# Changing a nanobody against COO20_20815, residue by residue

Our target was the UPF0235 protein COO20_20815 from Thalassospira.

Target sequence: MIAKPACEMLPDGGAVRLYLRLTPKASRNAVGGCHQDADGQCRLKATVTTVPENGKANEALVKLLAKTAKWPKSAIEIVSGQTDRNKVLTIAGDAMQIMAQINIWTGEN

Starting nanobody, numbered sequentially along the chain: EVQLVESGGGVVQPGGSLRLSCAASGFKLSEYNTYWYRQAAGIERELIALILPDGITAYVDSVKGRFTISRDNSENTMYLQMNSLRAEDTGLYYCARRLTPSPGPGYPLELIWGQGTLVTVSS

In silico complex, binder last:
């Protein structure tokens, strides 16, 4: 009930901060659903088939998000959690529209 | 020449209402993402609402339920109806248009701005 949403808009409307949980070595590449931390933070779930080795899983994550959302890869930056499953990304662009896409994936419309 | 001209600002008591207008020339509002921003003294401009070409609207949490963005395509004018105004709503209000029609939201947000209209909410 008092869940923290998976994404938040920067005040100028030019970027979104996205909280995400990545599962590498999965059976398929997928985006969707919410993983809720112990403190109520919702994280967008994503899976990649790639091994978590030398940034390969992070590279696969960025490609998956870009393809799924039709965002340019240059808009997507992992800013925290480079070696963790729990990641924080920034997505540059029209933040209110980006949040609307993300909320569909988490089911938080 | 592309222009955006805001009007309708003024002084109002807390709890009051104002309607802002943004008259556009040199382009059709219905073809671009358009936005309302505001700027209080000492603070960066902040986005408060947008309206898409197809009429879909979105708002930041601080104004949801109090502010309504709308567009009259025959007058080529965008509006911001502001109800239940609070002191923290005081500021300079700008309308803005996205620089180009964008096929998607992940492209950089670059805007063309109006000159602003001042809203003062004071008792």
């Amino acid at each position: 009930m008092i869940a923290k949403p998976a994404c938040e808009m920067l005040p100028d409307g030019g970027a979104v901060r996205l909280y995400l949980r990545l599962t590498p070595k999965a059976s398929r590449n997928a985006v969707g659903g919410c993983h809720q931390d112990a403190d109520g933070q919702c994280r967008l779930k994503a899976t990649v088939t790639t091994v978590p080795e030398n940034g390969k899983a992070n590279e696969a994550l960025v490609k998956l998000l870009a393809k799924t959302a039709k965002w340019p890869k240059s808009a997507i930056e992992i800013v925290s959690g480079q070696t963790d499953r729990n990641k924080v990304l920034t997505i540059a662009g029209d933040a209110m529209q980006i949040m609307a896409q993300i909320n569909i994936w988490t089911g938080e419309n | 020449e592309v222009q955006l001209v805001e009007s309708g600002g003024g002084v109002v008591q807390p709890g009051g209402s104002l309607r802002l207008s943004c008259a556009a020339s040199g382009f059709k509002l219905s073809e671009y993402n358009t936005y309302w921003y505001r700027q209080a003294a000492g603070i960066e401009r902040e986005l408060i609402a947008l309206i898409l070409p197809d009429g879909i609207t979105a708002y930041v949490d601080s104004v949801k339920g109090r502010f309504t963005i709308s567009r009259d395509n025959s007058e080529n004018t965008m509006y911001l109806q502001m109800n239940s105004l609070r002191a923290e709503d005081t500021g300079l209000y700008y309308c803005a248009r996205r620089l180009t029609p964008s096929p998607g939201p992940g492209y950089p947000l670059e805007l063309i701005w109006g000159q602003g209209t001042l809203v003062t909410v004071s008792s």

Every structure and outcome here was predicted by computation, and none was verified by measurement.

## 1. Ala58Met

We began in the binder's CDR2, with Ala58Met. The starting design, our first incumbent, had no reliable placement on the target, so we could not say what Ala58 touched.

With Ala58Met in place, the binder was predicted to outperform the incumbent by a wide margin, and the change was kept. Met58 lay against Met96 and Gln97 on a target helix. Its long, flexible, nonpolar side chain probably reached a surface that alanine's methyl group could not.

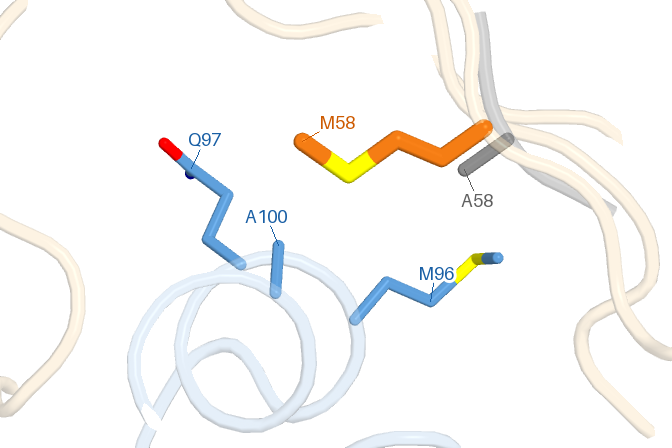
Ala58Met beside target Met96, Gln97 and Ala100, with the old side chain in gray, the new one in orange and target residues in blue. Here and below, any dashes link polar atoms that lie close in one sampled model; the text follows the consensus of the predictions, so the two can differ.

## 2. Pro105Arg

Pro105Arg took us to CDR3. The binder's Pro105 rested against target Gln97, and its backbone formed a hydrogen bond with the backbone of target Asp94.

The predicted outcome was a binder far looser than the incumbent, so proline stayed. The mutant found no convincing position on the target. Proline's ring restricts the backbone, and that stiffness may have held the loop in shape for the hydrogen bond.

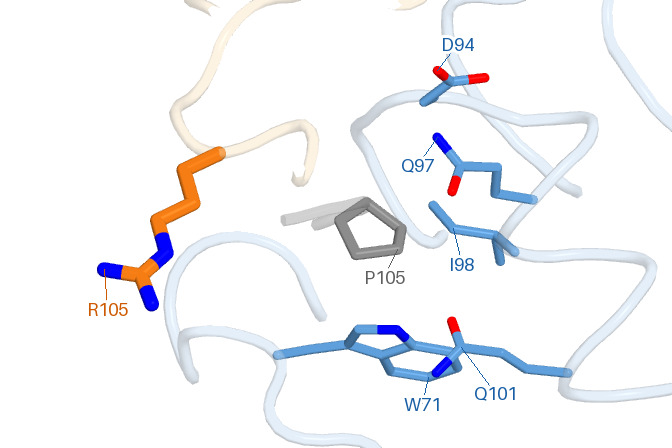
Pro105Arg laid onto the earlier design's pose, with target residues including Asp94, Gln97 and Ile98.

## 3. Arg98Tyr

Arg98Tyr replaced a binder CDR3 arginine that formed a salt bridge with Asp94, in a loop of the target.

The change made predicted binding much weaker and was dropped. No dependable arrangement of the complex emerged. Tyrosine can donate a hydrogen bond, but it has no positive charge to offer a carboxylate, so losing the salt bridge was the likely cost.

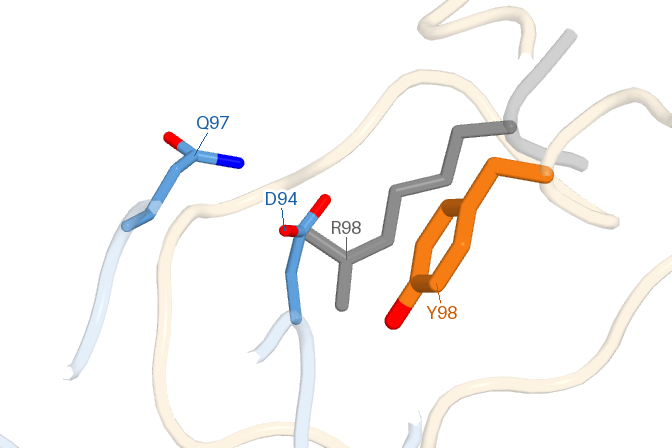
Arg98Tyr with target Asp94 and Gln97.

## 4. Pro105Met

Pro105Met returned us to the binder proline that leaned on target Gln97 and bonded, backbone to backbone, with target Asp94.

This change was expected to lower affinity for the target sharply, and the incumbent stood. The binder could not be placed with any assurance. Since nonpolar methionine fared poorly just as charged arginine had, the common cause was more plausibly the missing proline ring than the charge of its replacement.

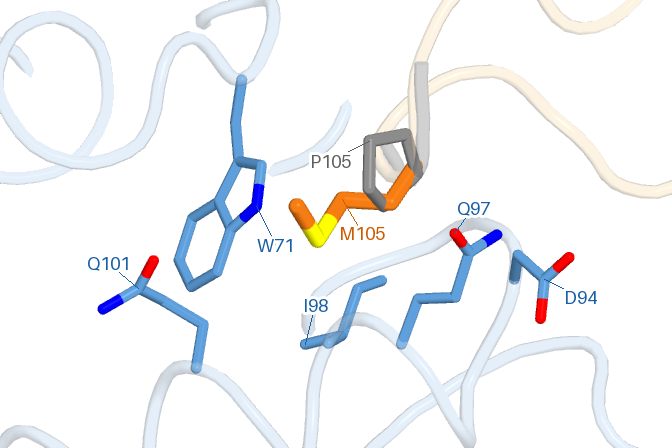
Pro105Met among target Trp71, Asp94, Gln97, Ile98 and Gln101.

## 5. Tyr35Asn

In CDR1, Tyr35Asn altered a binder residue that both hydrogen-bonded to target Asp94 and pressed against it.

Once this change was made, binding was expected to fall far below the incumbent's, and tyrosine was retained. There was no trustworthy pose from which to read new contacts. Asparagine can form hydrogen bonds too, but it is much shorter, and it probably lacked both the reach and the packing surface of tyrosine.

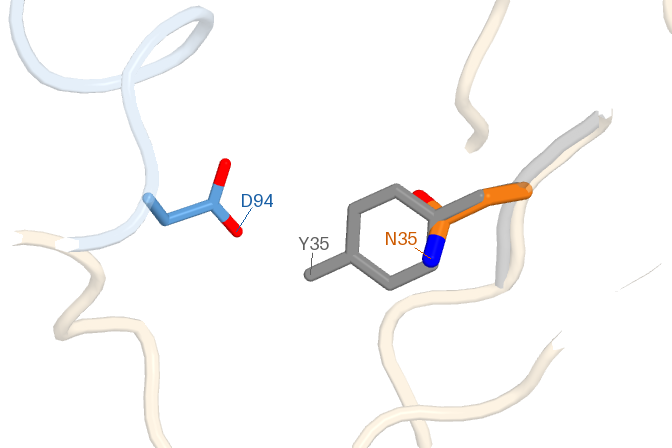
Tyr35Asn laid onto the earlier design's pose, beside target Asp94.

## 6. Ile56Thr

Ile56Thr put a small polar side chain into the binder's CDR2, where Ile56 had made no consistent contact with the target.

Carrying Ile56Thr, the modelled complex appeared more stable than the incumbent, so this change joined Ala58Met. Thr56 made no consistent contact either, which left the gain unexplained by the interface. Threonine keeps isoleucine's branched shape while being friendlier to water, so an indirect effect on the loop was one possibility.

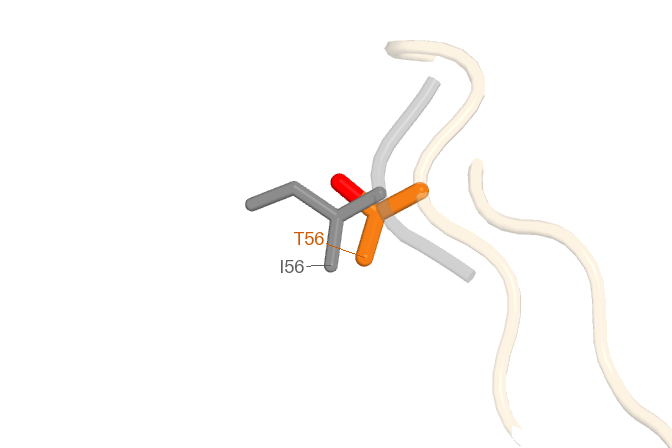
Ile56Thr, with no target residue close enough to be drawn.

## 7. Gly106Arg

Gly106Arg added a long, charged side chain to CDR3. The binder's Gly106 had only grazed target Trp71, Pro72, Ala75, Ala92, Gly93 and Ile98.

With Gly106Arg in place, the binder was predicted to underperform the incumbent badly, and glycine stayed. Arg106 found no lasting partner. Elsewhere, binder Asn33 gained a hydrogen bond to target Gln97, but binder Pro105 lost both its backbone bond to target Asp94 and its packing on Gln97. The loop had apparently shifted for want of room against this largely nonpolar patch.

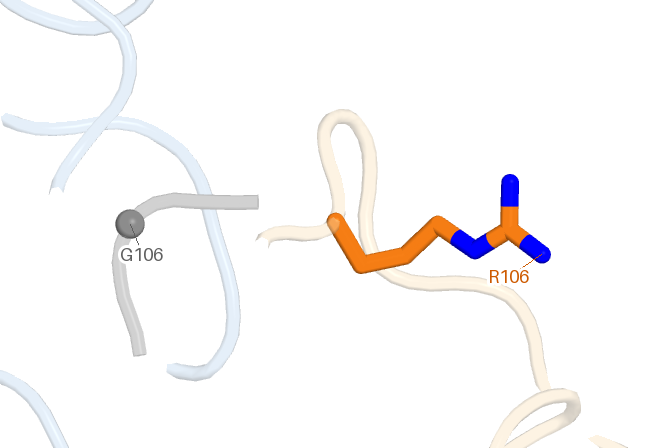
Gly106Arg, with the old binder laid onto the new pose and no target residue near enough to draw.

## 8. Tyr35Ile

Tyr35Ile exchanged the binder tyrosine that packed against and hydrogen-bonded to target Asp94 for a branched hydrocarbon.

The computed verdict was a binder likely much looser than the incumbent, and the change was set aside. The mutant had no well-defined docking position. Isoleucine's side chain is shorter and cannot donate a hydrogen bond, so hydrophobic bulk alone seemed a poor partner for the aspartate.

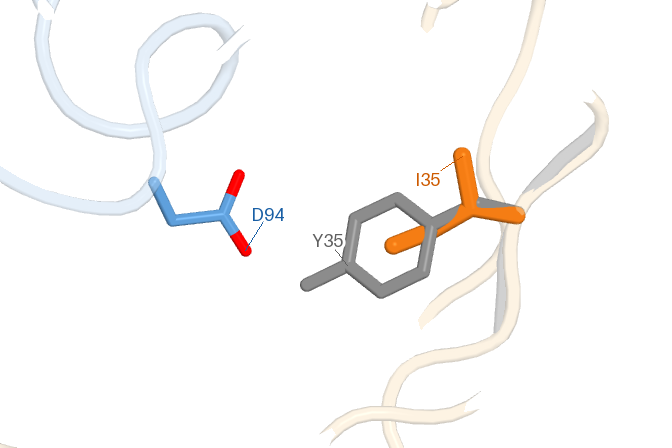
Tyr35Ile laid onto the earlier design's pose, next to target Asp94.

## 9. Tyr107Arg

Tyr107Arg changed a binder CDR3 residue that sat against Pro72, in a target loop.

The change made predicted binding weaker, so Tyr107 remained. Arg107 still lay against the same proline, and no lost contact accounted for the decline. Aromatic rings tend to pack well on proline rings, however, and the more flexible arginine may have made a poorer version of that contact.

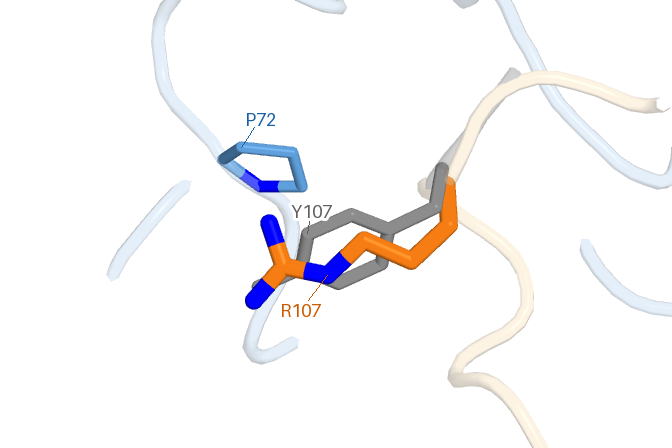
Tyr107Arg with target Pro72.

## 10. Leu109Ser

Further along CDR3 came Leu109Ser. The binder's Leu109 nestled against target Gly14 and Asp94, loop residues distant from each other in sequence.

Leu109Ser was expected to reduce affinity greatly and was not carried forward. The binder's position on the target became uncertain. Serine is small and polar, and it probably left empty the space that leucine had filled against those loops.

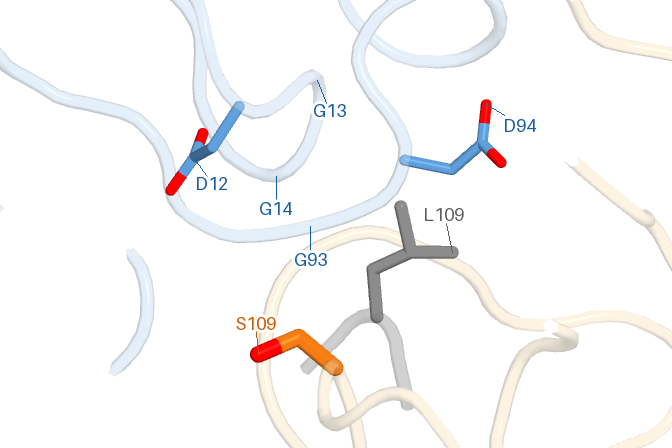
Leu109Ser with target Asp12, Gly13, Gly14, Gly93 and Asp94.

## 11. Tyr35Glu

Tyr35Glu placed an acid where the binder's tyrosine had touched target Asp94 and shared a hydrogen bond with it.

Once glutamate was in, binding was expected to decrease steeply relative to the incumbent, which kept its place. No credible pose was obtained. As with asparagine and isoleucine, losing tyrosine's interactions was the likely problem, perhaps compounded here by repulsion between neighbouring carboxylates.

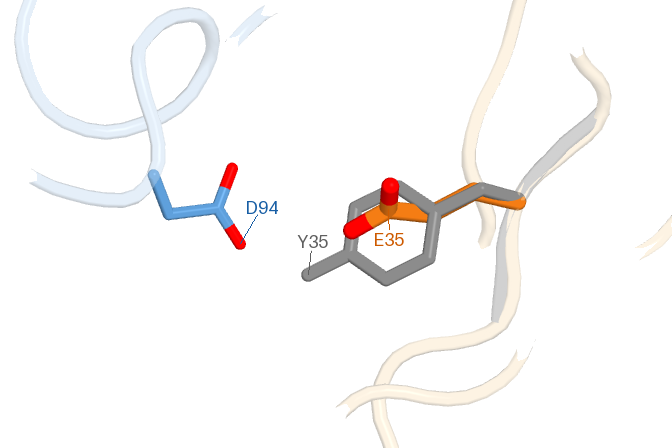
Tyr35Glu laid onto the earlier design's pose, with target Asp94.

## 12. Gly104Asn

Gly104Asn introduced an amide side chain into CDR3, at a binder glycine that had no persistent contact with the target.

Carrying Gly104Asn, the predicted complex appeared more stable than the incumbent, and the change was kept alongside Ala58Met and Ile56Thr. Asn104 formed a hydrogen bond to the backbone of target Lys70. Loops often leave backbone groups available for bonding, and a short polar side chain plausibly gave CDR3 an extra attachment there.

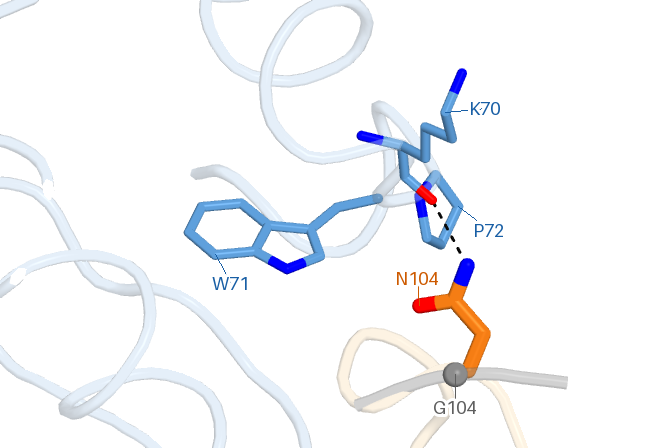
Gly104Asn with target Lys70, Trp71 and Pro72.

## 13. Gly106Trp

Gly106Trp put the largest side chain at the binder glycine that skimmed the target around Trp71, Pro72 and Ile98.

With tryptophan in place, the binder was predicted to fall well short of the incumbent, and the change was discarded. Trp106 did pack against target Trp71 and Pro72, but binder Asn104 lost its hydrogen bond to the backbone of target Lys70. Making room for the ring probably disturbed the loop more than the new packing could repay.

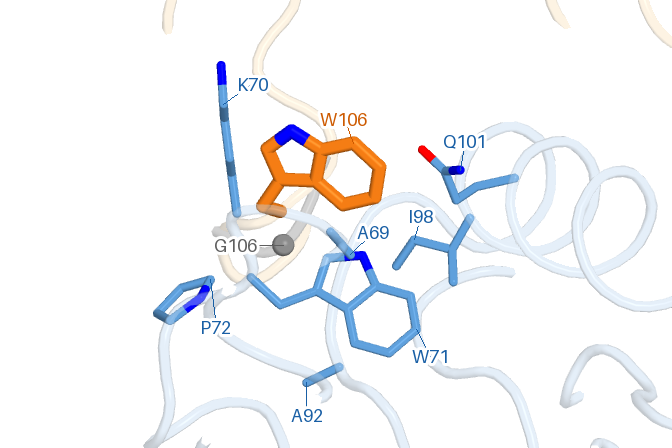
Gly106Trp with target residues including Lys70, Trp71, Pro72 and Ile98.

## 14. Tyr35Phe

Tyr35Phe removed just the hydroxyl from the binder tyrosine that hydrogen-bonded to target Asp94 and lay against it.

The prediction was for a far looser binder than the incumbent, so Tyr35 stayed. Phe35 held no steady contact with the target, and binder Leu109 also lost its packing on target Asp94. Because the ring was preserved, this comparison pointed to the hydroxyl, which all the earlier replacements here had also lacked.

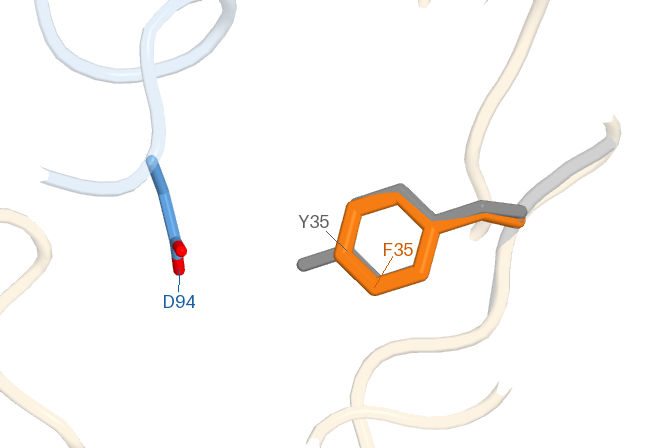
Tyr35Phe beside target Asp94.

## 15. Gly106Leu

Gly106Leu brought a medium-sized hydrophobic side chain to the binder position that lightly brushed target Trp71, Ala75, Ile98 and their neighbours.

The change made modelled binding much weaker, and the incumbent was unchanged. Leu106 did not settle against the target at all. Its chemistry should have suited that nonpolar patch, which suggested that the obstacle was space or backbone shape.

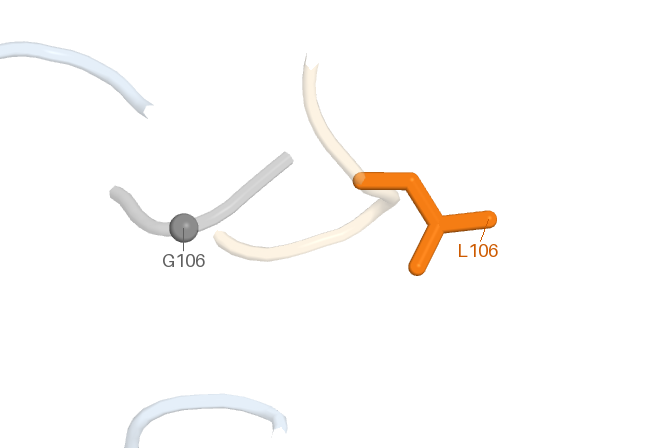
Gly106Leu, with the old binder laid onto the new pose and no target residue within drawing range.

## 16. Gly106Asn

Gly106Asn gave the same binder glycine, with its glancing contacts around target Pro72 and Gly93, a compact polar side chain.

This change was expected to lower affinity severely and was left behind. The complex had no reliable geometry. Charged, aromatic, aliphatic and polar replacements had now all fared poorly, so the position probably depended on glycine's tiny size or its unusual backbone freedom.

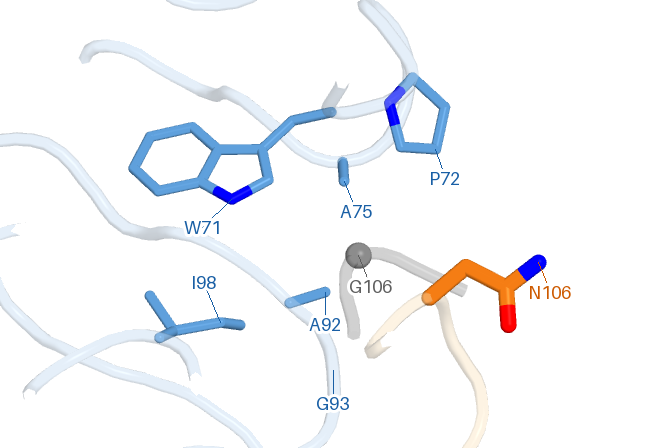
Gly106Asn with target Trp71, Pro72, Ala75, Ala92, Gly93 and Ile98.

## 17. Arg98Asn

Arg98Asn substituted a short, neutral amide for the binder arginine that was salt-bridged to target Asp94.

Once this mutant was considered, binding was expected to drop far below the incumbent's, and arginine remained. The binder's placement was again unresolved. Asparagine and tyrosine differ greatly in size but both lack a positive charge, which strengthened the inference that the salt bridge mattered.

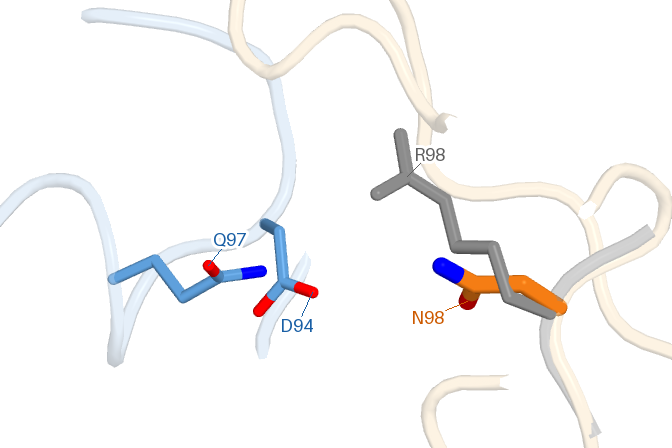
Arg98Asn laid onto the earlier design's pose, with target Asp94 and Gln97.

## 18. Tyr59Trp

Tyr59Trp enlarged an aromatic residue in the binder's CDR2 that made only faint contact with target Met96.

Carrying Tyr59Trp, the computed complex appeared about as stable as the incumbent, so the change was not adopted. Trp59 likewise just brushed target Met96. The position seemed to lie at the rim of the interface, where a larger ring found little more to touch.

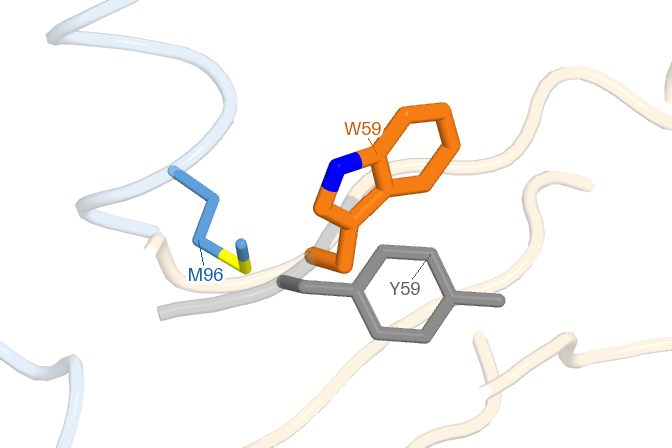
Tyr59Trp with target Met96.

## The resulting design and what the target wanted

The best design overall carried Ile56Thr/Ala58Met/Gly104Asn. It was predicted to bind far better than the start, although confidence in its interface was only moderate.

Final sequence: EVQLVESGGGVVQPGGSLRLSCAASGFKLSEYNTYWYRQAAGIERELIALILPDGTTMYVDSVKGRFTISRDNSENTMYLQMNSLRAEDTGLYYCARRLTPSPNPGYPLELIWGQGTLVTVSS

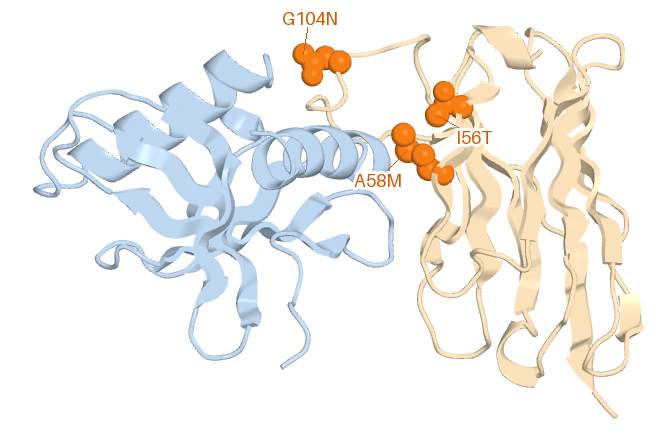
The whole final complex, with the target in pale blue, the binder in pale orange and the side chains that differ from the start as orange spheres.

So what did the predictions favor? Above all, they favored surrounding target Asp94. The binder offered it a positive charge from Arg98, hydrogen bonds from Tyr35 and Asn33, a backbone bond from Pro105 and nonpolar packing from Leu109. Asn33 was never varied, but every replacement at the other positions brought a large predicted loss.

On the adjoining target helix, the predictions favored a long nonpolar side chain at binder position 58, where methionine covered target Met96 and Gln97 alongside binder Leu50 and Leu52. At the target loop from Lys70 to Pro72, they favored a hydrogen-bonding asparagine at binder position 104 and an aromatic tyrosine at 107. Threonine was preferred to isoleucine at binder position 56, with no contact to explain it. The binder's framework residues Tyr37, Glu46 and Leu47 also met the target's loop around Pro11 and Asp12, though they went untested, as did the CDR2 leucines.

The predictions argued against removing the charge of binder Arg98, the hydroxyl of Tyr35, the ring of Pro105 or the bulk of Leu109. They also argued against building out from binder Gly106: its contacts were faint, yet every side chain tried there was expected to weaken binding greatly.